The target was the HEPN domain-containing protein from Xanthomonas axonopodis.

Target sequence: MAVPKYVASLELLSRGIELYLRGDLYYSALHLAGAAEEVLAVYVRELPVDEAHGSGSASDQLKQAFLALSESGTPHCEESLGKWFHDQTYAAKNSVKHRRGRSDRLIDFDPKLEAAELLELAVSTYFQLFSRTQVPYLPCIEAFDQKRRAERAADEA

Starting minibinder sequence: NEELKERLKDQLEDLLDKLEDLIEEVEEGDFDPDDDFVYYFASILPDGFIVIKIFRYFFPDDPEFKKLQKRYDDEKSIARKYIIRYRLQ

Folding the sequences together gives this model.
Amino acid sequence: MAVPKYVASLELLSRGIELYLRGDLYYSALHLAGAAEEVLAVYVRELPVDEAHGSGSASDQLKQAFLALSESGTPHCEESLGKWFHDQTYAAKNSVKHRRGRSDRLIDFDPKLEAAELLELAVSTYFQLFSRTQVPYLPCIEAFDQKRRAERAADEA
Amino acid sequence: NEELKERLKDQLEDLLDKLEDLIEEVEEGDFDPDDDFVYYFASILPDGFIVIKIFRYFFPDDPEFKKLQKRYDDEKSIARKYIIRYRLQ
């Protein structure tokens, strides 16, 4: 029997959060967060556009806000900046997912930081969908939010 | 880039003030949020997330950003609890 793709994406998101909360599986958390966000973003893009809501997923809106702040005067500049933003957002996930050629042997980012960032993006995308549709609630999100708040508070000390 | 930082600060403060006002309305009135309540939270939270990400990218060490990040995190947590409560009733 076929199931909606968001069922799989929500499982991936939940698992990514659980792995992050363990404190030692950040590459796995990063990969699952990216896979979940990618599919959930497609569902969000299909939501009706209205005056109260921005267009597109959290990642789409972030890209558009970033481009608007740049106030570029040329289409080529905007295309290059858009690609740069995409690469910044997804580079760590893509680095874990692929090895492209003989010289691409090492990971050079902080996996905890990147997993946290992509999970926050995925959770924001999830709430865009959860607030406006009947997708299931994910109980693990409360624990994730509390963990992130504690981590940022500790970074301030 | 002081003009950019001030624009981001103003945008974020405006969003946080709106979010705080909605939370206060729920907490001062009855505790059963309706469709309009969820609708307003659904529109504010993504905007706040976006401005926070841009602010962090350009001004990660700014003390004002850290205060606004904490304020957003606190208010987001409350708003999400009300969204969840509404959806599960």
């Amino acid at each position: 029997m076929a199931v909606p793709k968001y069922v799989a994406s929500l499982e991936l998101l939940s698992r990514g959060i659980e792995l992050y909360l363990r404190g030692d599986l950040y590459y796995s958390a990063l990969h699952l967060a990216g896979a979940a966000e990618e599919v959930l973003a497609v569902y969000v893009r299909e939501l009706p556009v209205d005056e109260a809501h921005g267009s597109g997923s959290a990642s789409d809106q972030l890209k558009q806000a970033f481009l608007a702040l740049s106030e570029s005067g040329t289409p080529h500049c905007e295309e290059s900046l858009g690609k740069w933003f995409h690469d910044q957002t997804y580079a760590a996930k893509n680095s874990v997912k692929h090895r492209r050629g003989r010289s691409d042997r090492l990971i050079d980012f902080d996996p905890k930081l990147e997993a946290a960032e992509l999970l926050e993006l995925a959770v924001s995308t999830y709430f865009q969908l959860f607030s406006r549709t009947q997708v299931p609630y994910l109980p693990c999100i409360e624990a994730f939010d509390q963990k992130r708040r504690a981590e940022r508070a500790a970074d301030e000390a | 880039n002081e003009e950019l930082k001030e624009r981001l600060k103003d945008q974020l403060e405006d969003l946080l003030d709106k979010l705080e006002d909605l939370i206060e309305e729920v907490e001062e009135g009855d505790f059963d949020p309706d469709d309009d309540f969820v609708y307003y939270f659904a529109s504010i939270l993504p905007d706040g997330f976006i401005v926070i990400k841009i602010f962090r990218y350009f001004f990660p060490d700014d003390p004002e950003f850290k205060k606004l990040q904490k304020r957003y995190d606190d208010e987001k947590s409350i708003a999400r609890k009300y969204i969840i409560r509404y959806r599960l009733q």

Every structure and binding outcome here came from computation, not from experiment.

The first mutant was Ala42Asn/Ser43Tyr, in helix 2 of the binder. Ala42 had grazed target His53 and Ser131, and Ser43 had rested against target Ala52 and His53. Grafting the pair onto the starting design left its predicted grip about unchanged, so it was not kept. Asn42 hydrogen-bonded to target Ser131, but binder Tyr39 lost its hydrogen bond to target Asp50, perhaps cancelling the gain.

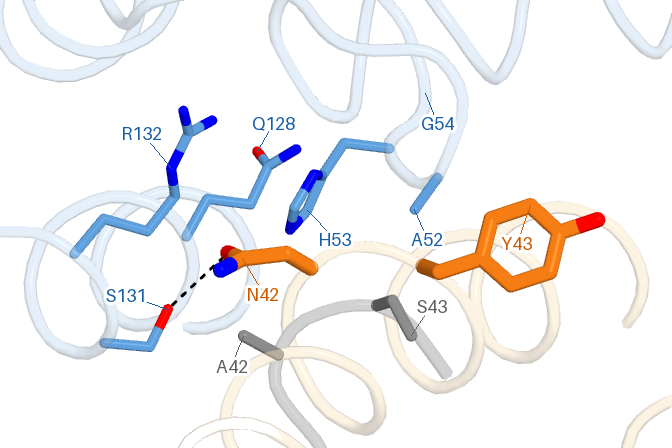
Ala42Asn/Ser43Tyr near target Ala52, His53, Ser131 and Arg132, with old side chains gray, new ones orange and target residues blue. These views use one predicted model apiece and draw its polar contacts as dashes; the text goes by what most predictions agree on, which may be fewer bonds.

Phe49Ile/Ile84Tyr changed helices 2 and 3. Phe49 had lain against target Ala58, Glu120, Leu121 and Ser124, and Ile84 against target Phe127, Phe130 and Tyr137. According to the prediction, this mutant bound worse than the starting design. The pose shifted, with Ile49 retaining only target Glu120, and Tyr84 only target Tyr137. Poorer packing at either site could have been responsible.

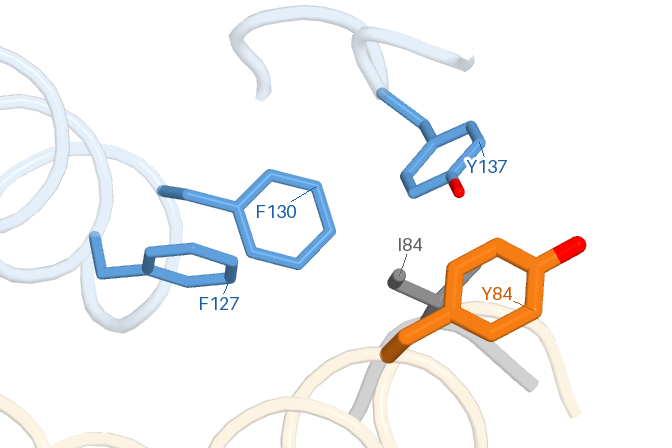
Ile84Tyr beside target Phe127, Phe130 and Tyr137.

In Pro46Ala/Arg87Leu, the helix 2 proline had skimmed target Gln128. Arg87, near the end of helix 3, had hydrogen-bonded to target Gln134 and the backbone of target Phe130, Thr133 and Val135. The computed verdict: destabilizing for binding. Ala46 made no lasting contact, and Leu87 simply leaned on target Phe130. A leucine side chain cannot donate hydrogen bonds, which probably contributed.

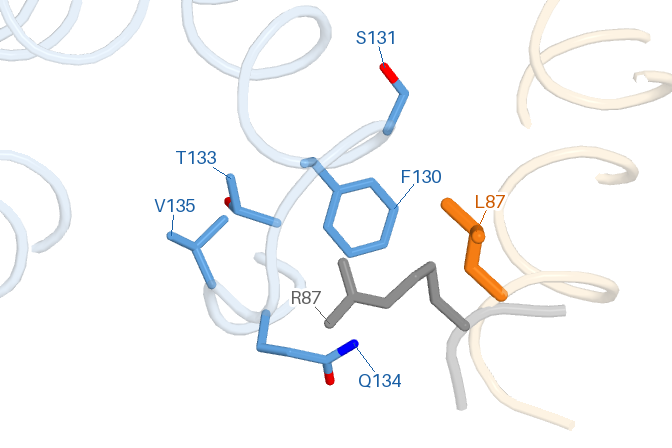
Arg87Leu with target Phe130, Thr133, Gln134 and Val135.

Ile54Glu/Arg87Tyr replaced the same arginine along with helix 2's Ile54, which had nestled among target Leu62, Ala65, Phe66 and Leu69. These mutations greatly loosened the starting design's predicted grip. In a shifted pose, Glu54 touched only target Ala65, and Tyr87 met target Phe130 without the arginine's hydrogen bonds. Placing a carboxylate against a hydrophobic patch likely compounded that loss.

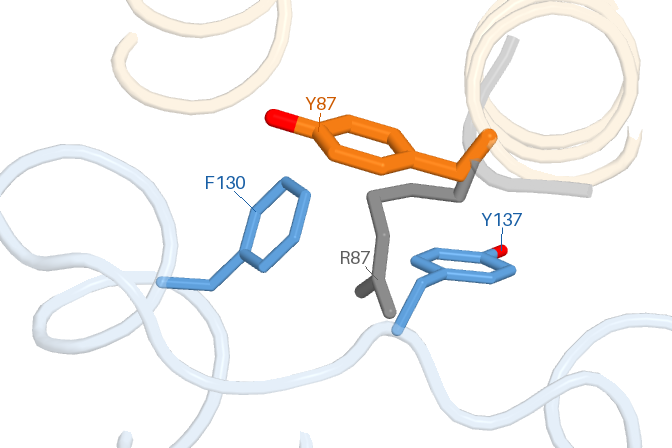
Arg87Tyr near target Phe130 and Tyr137, with the old binder laid onto the new pose.

Ala42His/Phe49Ile altered the alanine near target His53 and Ser131 and the ring beside target Leu121. The mutant was predicted to bind less well than the starting design. His42 hydrogen-bonded to target His53 and Ser131, but binder Tyr39 let go of target Asp50 and His53, and Ile49 reached only target Ser124. The new polar bonds apparently did not repay these losses.

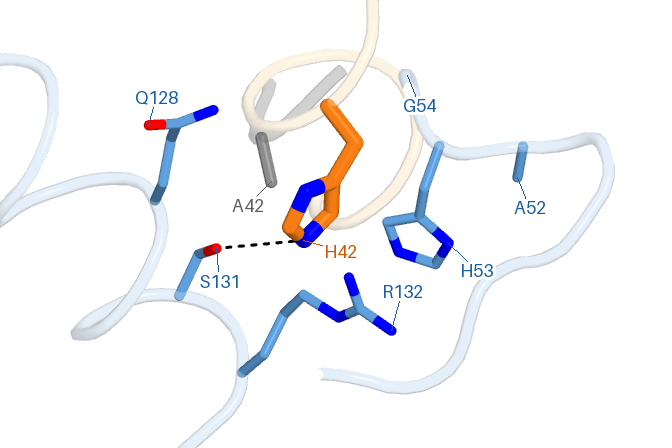
Ala42His among target His53, Ser131 and Arg132.

Ile54Tyr/Phe58Ile changed helix 2 residues that had both touched target Phe66. The modelled effect on binding was destabilizing. The binder shifted, and Tyr54 hydrogen-bonded to the backbone of target Phe66 but lost target Leu62, while Ile58 made no stable contact. The tyrosine may have been too bulky for the original arrangement.

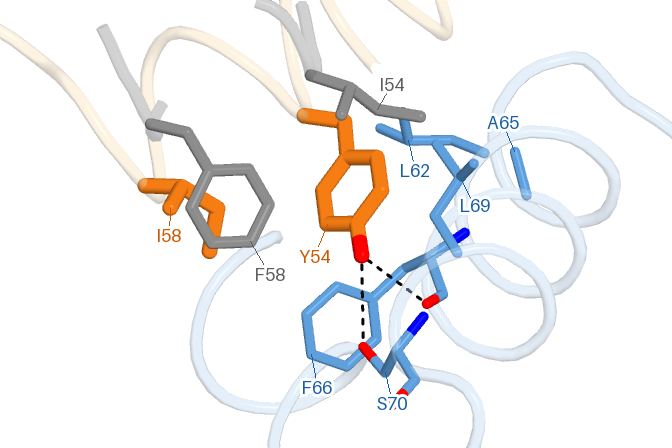
Ile54Tyr/Phe58Ile facing target Leu62, Ala65, Phe66 and Leu69.

In Tyr57Phe/Arg85Glu, the helix 2 tyrosine had sat against target Phe66 and Trp84, while the helix 3 arginine had no regular target partner. Adding both mutations left the predicted grip much as it was. Phe57 kept the same aromatic neighbours, suggesting that the hydroxyl was dispensable. A new salt bridge from binder Arg56 to target Glu120 brought no evident net benefit.

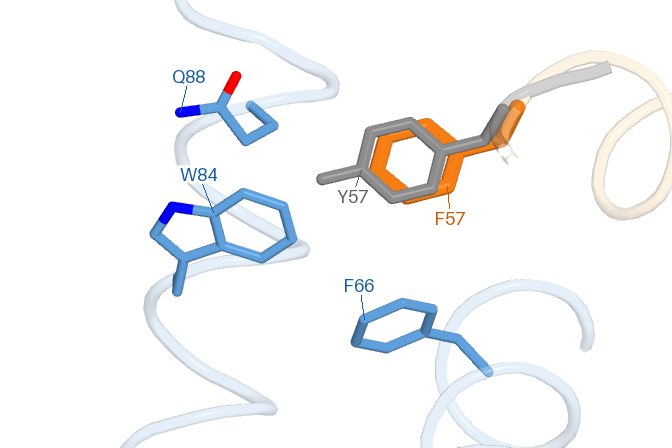
Tyr57Phe beside target Phe66 and Trp84.

Asp73Trp/Ile83Val lay in helix 3. Asp73 had touched target Arg149 and formed a salt bridge with target Arg152, and Ile83 had contacted target Phe130. Predicted binding fell below that of the starting design. Val83 kept its partner, and Trp73 lay against target Glu120 and Arg152, but the salt bridge was gone. Removing an acid from this arginine-rich surface was a plausible cost, as was reduced packing at binder Ile54.

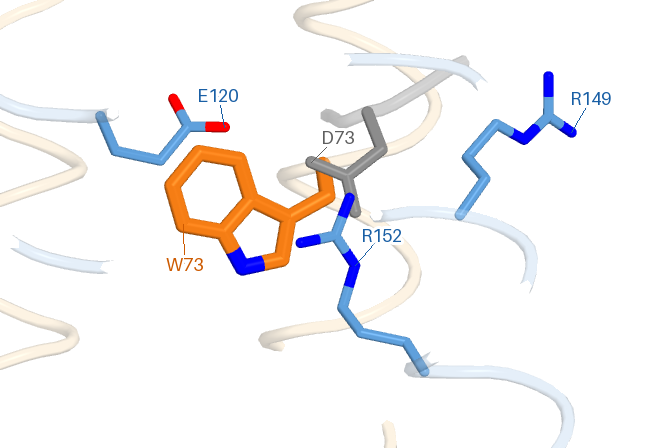
Asp73Trp with target Glu120, Arg149 and Arg152.

Ala42Leu/Ile54Pro replaced the alanine bordering target Ser131 and the isoleucine on the patch around target Phe66. The calculation rated it destabilizing for binding. Leu42 met target Ser131, Pro54 held only target Leu62, and binder Tyr57 lost target Phe66. Proline lacks the backbone NH that helices use for hydrogen bonding and may have distorted helix 2.

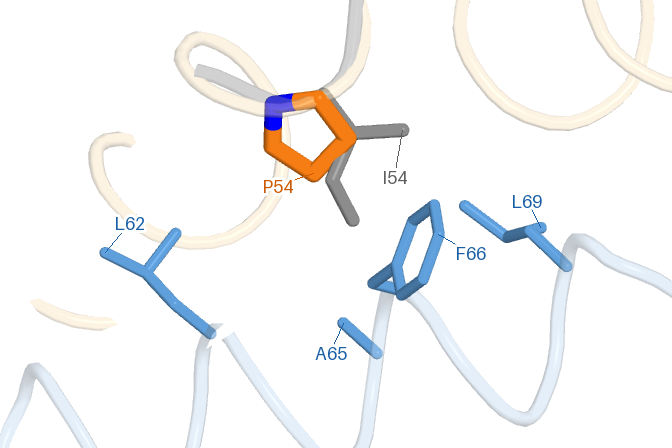
Ile54Pro opposite target Leu62, Ala65, Phe66 and Leu69.

Phe49Leu/Leu88Thr changed the ring between target Ala58 and Leu121, plus a helix 3 leucine that had touched target Tyr137. The modelled grip stayed about the same. Thr88 retained its partner, while Leu49 merely brushed target Ser124. New contacts from binder Ser77 and Ile83 to target Arg149 and Phe127, respectively, may have compensated for the missing ring.

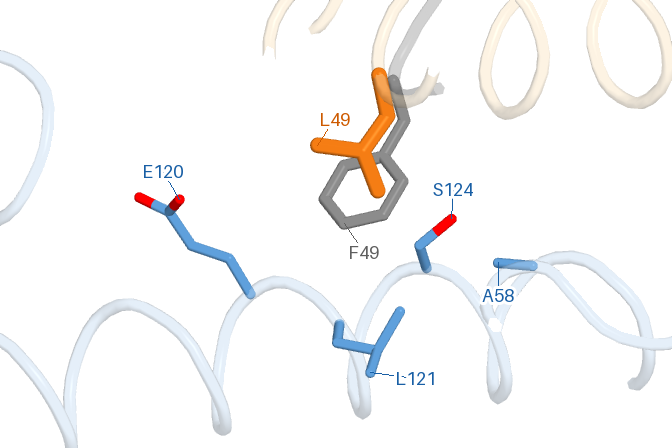
Phe49Leu amid target Ala58, Glu120, Leu121 and Ser124.

In Ile50Gln/Ile84Val, helix 2's Ile50 had rested on target Gln61 and Leu62, and Ile84 on target Phe127, Phe130 and Tyr137. By the prediction, the mutant bound about as well as the starting design. Gln50 lost target Leu62 but hydrogen-bonded to target Gln61, possibly an even trade. Val84 kept its aromatic neighbours, and binder Lys81 gained a salt bridge to target Glu142.

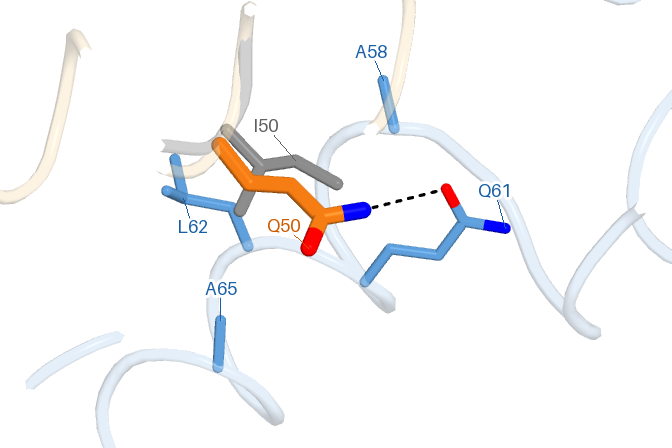
Ile50Gln next to target Gln61 and Leu62.

Phe58Leu/Arg87Thr replaced a ring touching target Phe66 and the arginine bonded to the target loop around Thr133. The computed verdict was weaker binding. Leu58 had no persistent partner, and Thr87 touched target Phe130 without hydrogen bonding. Although polar, threonine was probably too short to reach the target backbone.

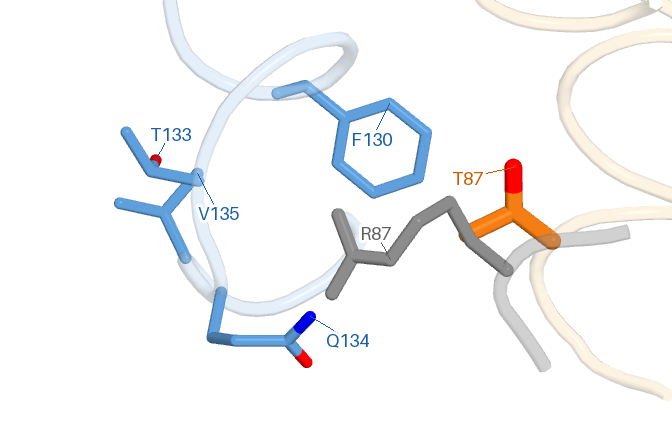
Arg87Thr near target Phe130, Thr133, Gln134 and Val135.

In Arg7Leu/Gln69Asn, helix 1's Arg7 had scarcely reached target Leu69, and helix 3's Gln69 had lain along target Arg152. Grafting these onto the starting design loosened its predicted grip. Leu7 settled against target Leu69, but Asn69 nearly lost its partner. The pose also moved and binder Tyr39 parted from target Asp50 and Ala52, so the cost may have been spread across the interface.

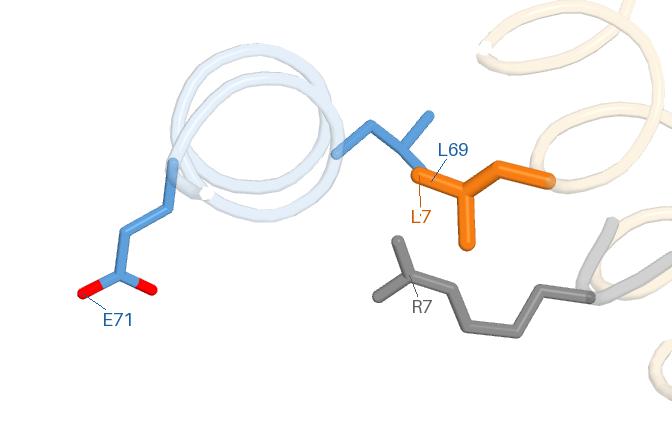
Arg7Leu beside target Leu69 and Glu71.

Ile54Val/Ile84Val shortened the isoleucines on the hydrophobic patches around target Phe66 and Phe127. This mutant was predicted to bind better than the starting design and became the best design so far, with both valines carried forward. Val54 touched target Phe66, and Val84 touched target Phe127 and Tyr137. The salt bridge from binder Lys81 to target Glu142 appeared again, but it had also accompanied the neutral Ile50Gln/Ile84Val, so the contacts did not readily explain the gain.

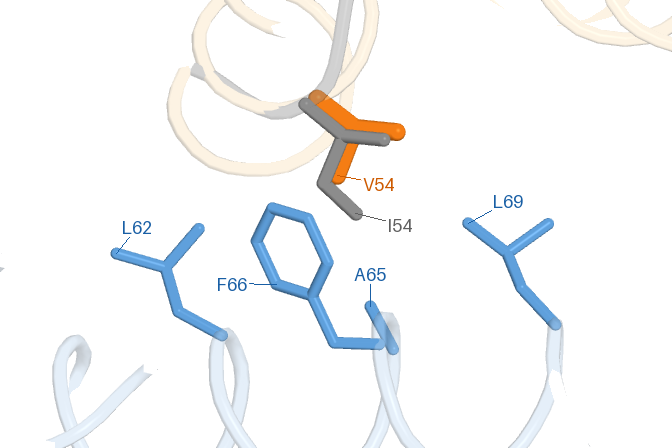
Ile54Val facing target Leu62, Ala65, Phe66 and Leu69.

On that background, Phe49His/Ile83Phe replaced the ring beside target Ala58 and Leu121 and the isoleucine on target Phe130. The modelled effect was strongly destabilizing for binding. His49 hydrogen-bonded to target Ser124 but lost those nonpolar neighbours, while Phe83 spread over target Phe127, Phe130 and Ser131. Binder Tyr39 and Ser43 also lost contacts. Added polarity at binder position 49, added bulk at 83, or both could have been to blame.

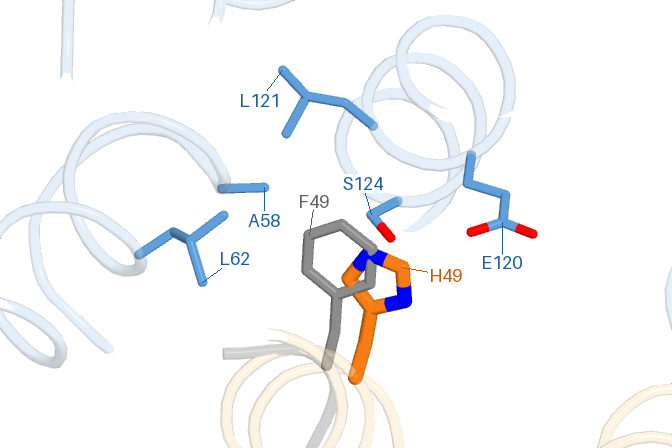
Phe49His among target Ala58, Glu120, Leu121 and Ser124.

Phe49Leu/Tyr57His changed the same phenylalanine and the tyrosine against target Phe66 and Trp84. The pair weakened the predicted grip of the best design so far. In an altered pose, Leu49 touched target Glu120 and Leu121, and His57 hydrogen-bonded to target Trp84 but lost target Phe66. Leu49 had been tolerated earlier, so reducing the packing at both sites together may have been the problem.

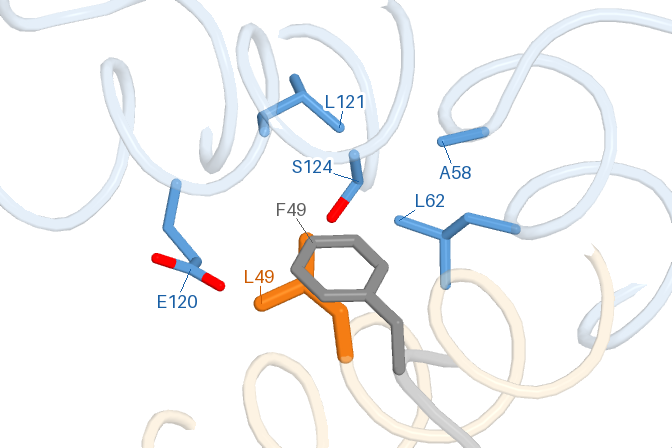
Phe49Leu with target Ala58, Leu62, Glu120, Leu121 and Ser124.

Next came Pro46Val/Arg87Lys. In the best design so far, Pro46 had grazed target Gln61 and Gln128, while Arg87 had touched target Phe130 and Gln134 and hydrogen-bonded to the backbone of target Thr133. According to the prediction, the mutant bound better, and both mutations were kept. Val46 fitted against target Ala58 and Gln128, Lys87 bonded to the backbone of target Phe130 and Thr133, and binder Tyr39 gained a hydrogen bond to target Arg132. Fuller packing alongside a long hydrogen-bond donor probably helped, though neither mutation was tested alone.

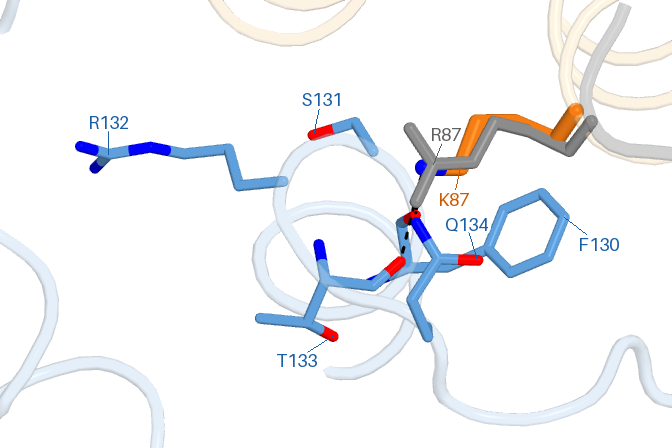
Arg87Lys beside target Phe130, Ser131 and Thr133.

Ile50Val/Tyr57His altered the isoleucine on target Gln61 and Leu62 and the tyrosine on target Phe66 and Trp84. The computed verdict against the best design so far was neutral for binding, and the pair was not adopted. Val50 kept its partners and His57 retained target Phe66, which apparently sufficed without target Trp84.

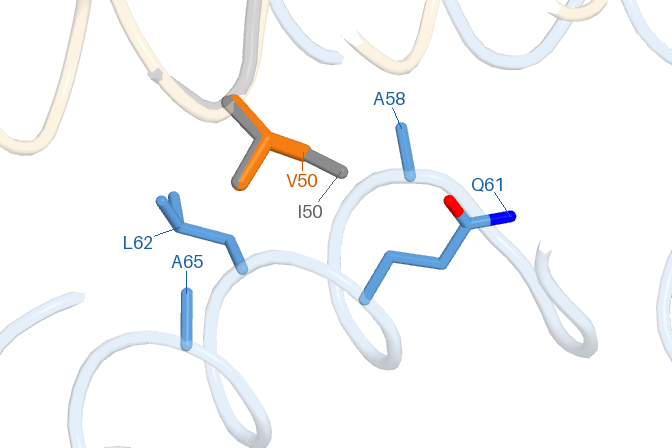
Ile50Val near target Gln61 and Leu62.

The best design overall carried Pro46Val/Ile54Val/Ile84Val/Arg87Lys. It was predicted to bind far better than the starting design, with a confidently modelled interface.

Final sequence: NEELKERLKDQLEDLLDKLEDLIEEVEEGDFDPDDDFVYYFASILVDGFIVIKVFRYFFPDDPEFKKLQKRYDDEKSIARKYIVRYKLQ

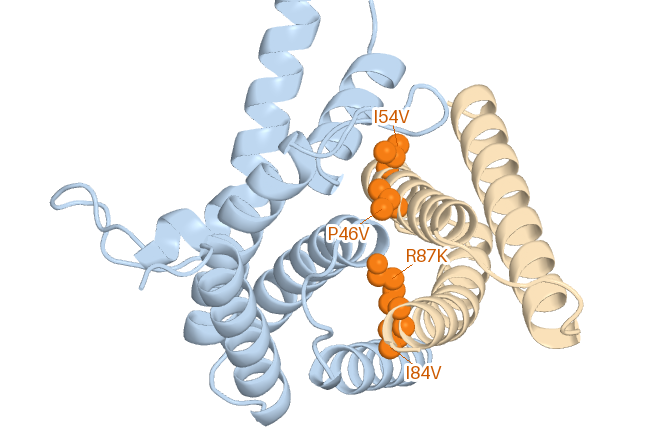
The whole final complex, with the target pale blue, the binder pale orange and side chains that differ from the start as orange spheres.

The predictions favored an interface carried by binder helices 2 and 3, although paired mutations left each position's preference an inference. On helix 2, they favored compact nonpolar side chains: Val46 against target Ala58 and Gln128, and Val54 against target Phe66 and Leu69. Phenylalanine was the safest choice at binder position 49, facing target Leu121, and tyrosine or phenylalanine suited 57, while 50 tolerated glutamine or valine. Binder Tyr39 and Ser43 engaged the loop around target His53, and binder Lys53 and Arg56 paired with target Glu117.

On helix 3, the favored design matched charges, with binder Asp73, Asp74, Arg80 and Lys81 opposite target Arg152, Arg149, Asp145 and Glu142, respectively. Modest aliphatic residues at binder positions 83 and 84 covered the aromatic patch of target Phe127, Phe130 and Tyr137, and lysine or arginine at binder position 87 reached the target backbone. The predictions argued against binder mutants with glutamate, tyrosine or proline at 54, isoleucine or histidine at 49, isoleucine or leucine at 58, large rings at 73, 83 or 84, or leucine, tyrosine or threonine at 87. New hydrogen bonds did not improve predicted binding when they came at the expense of nonpolar packing at the same position.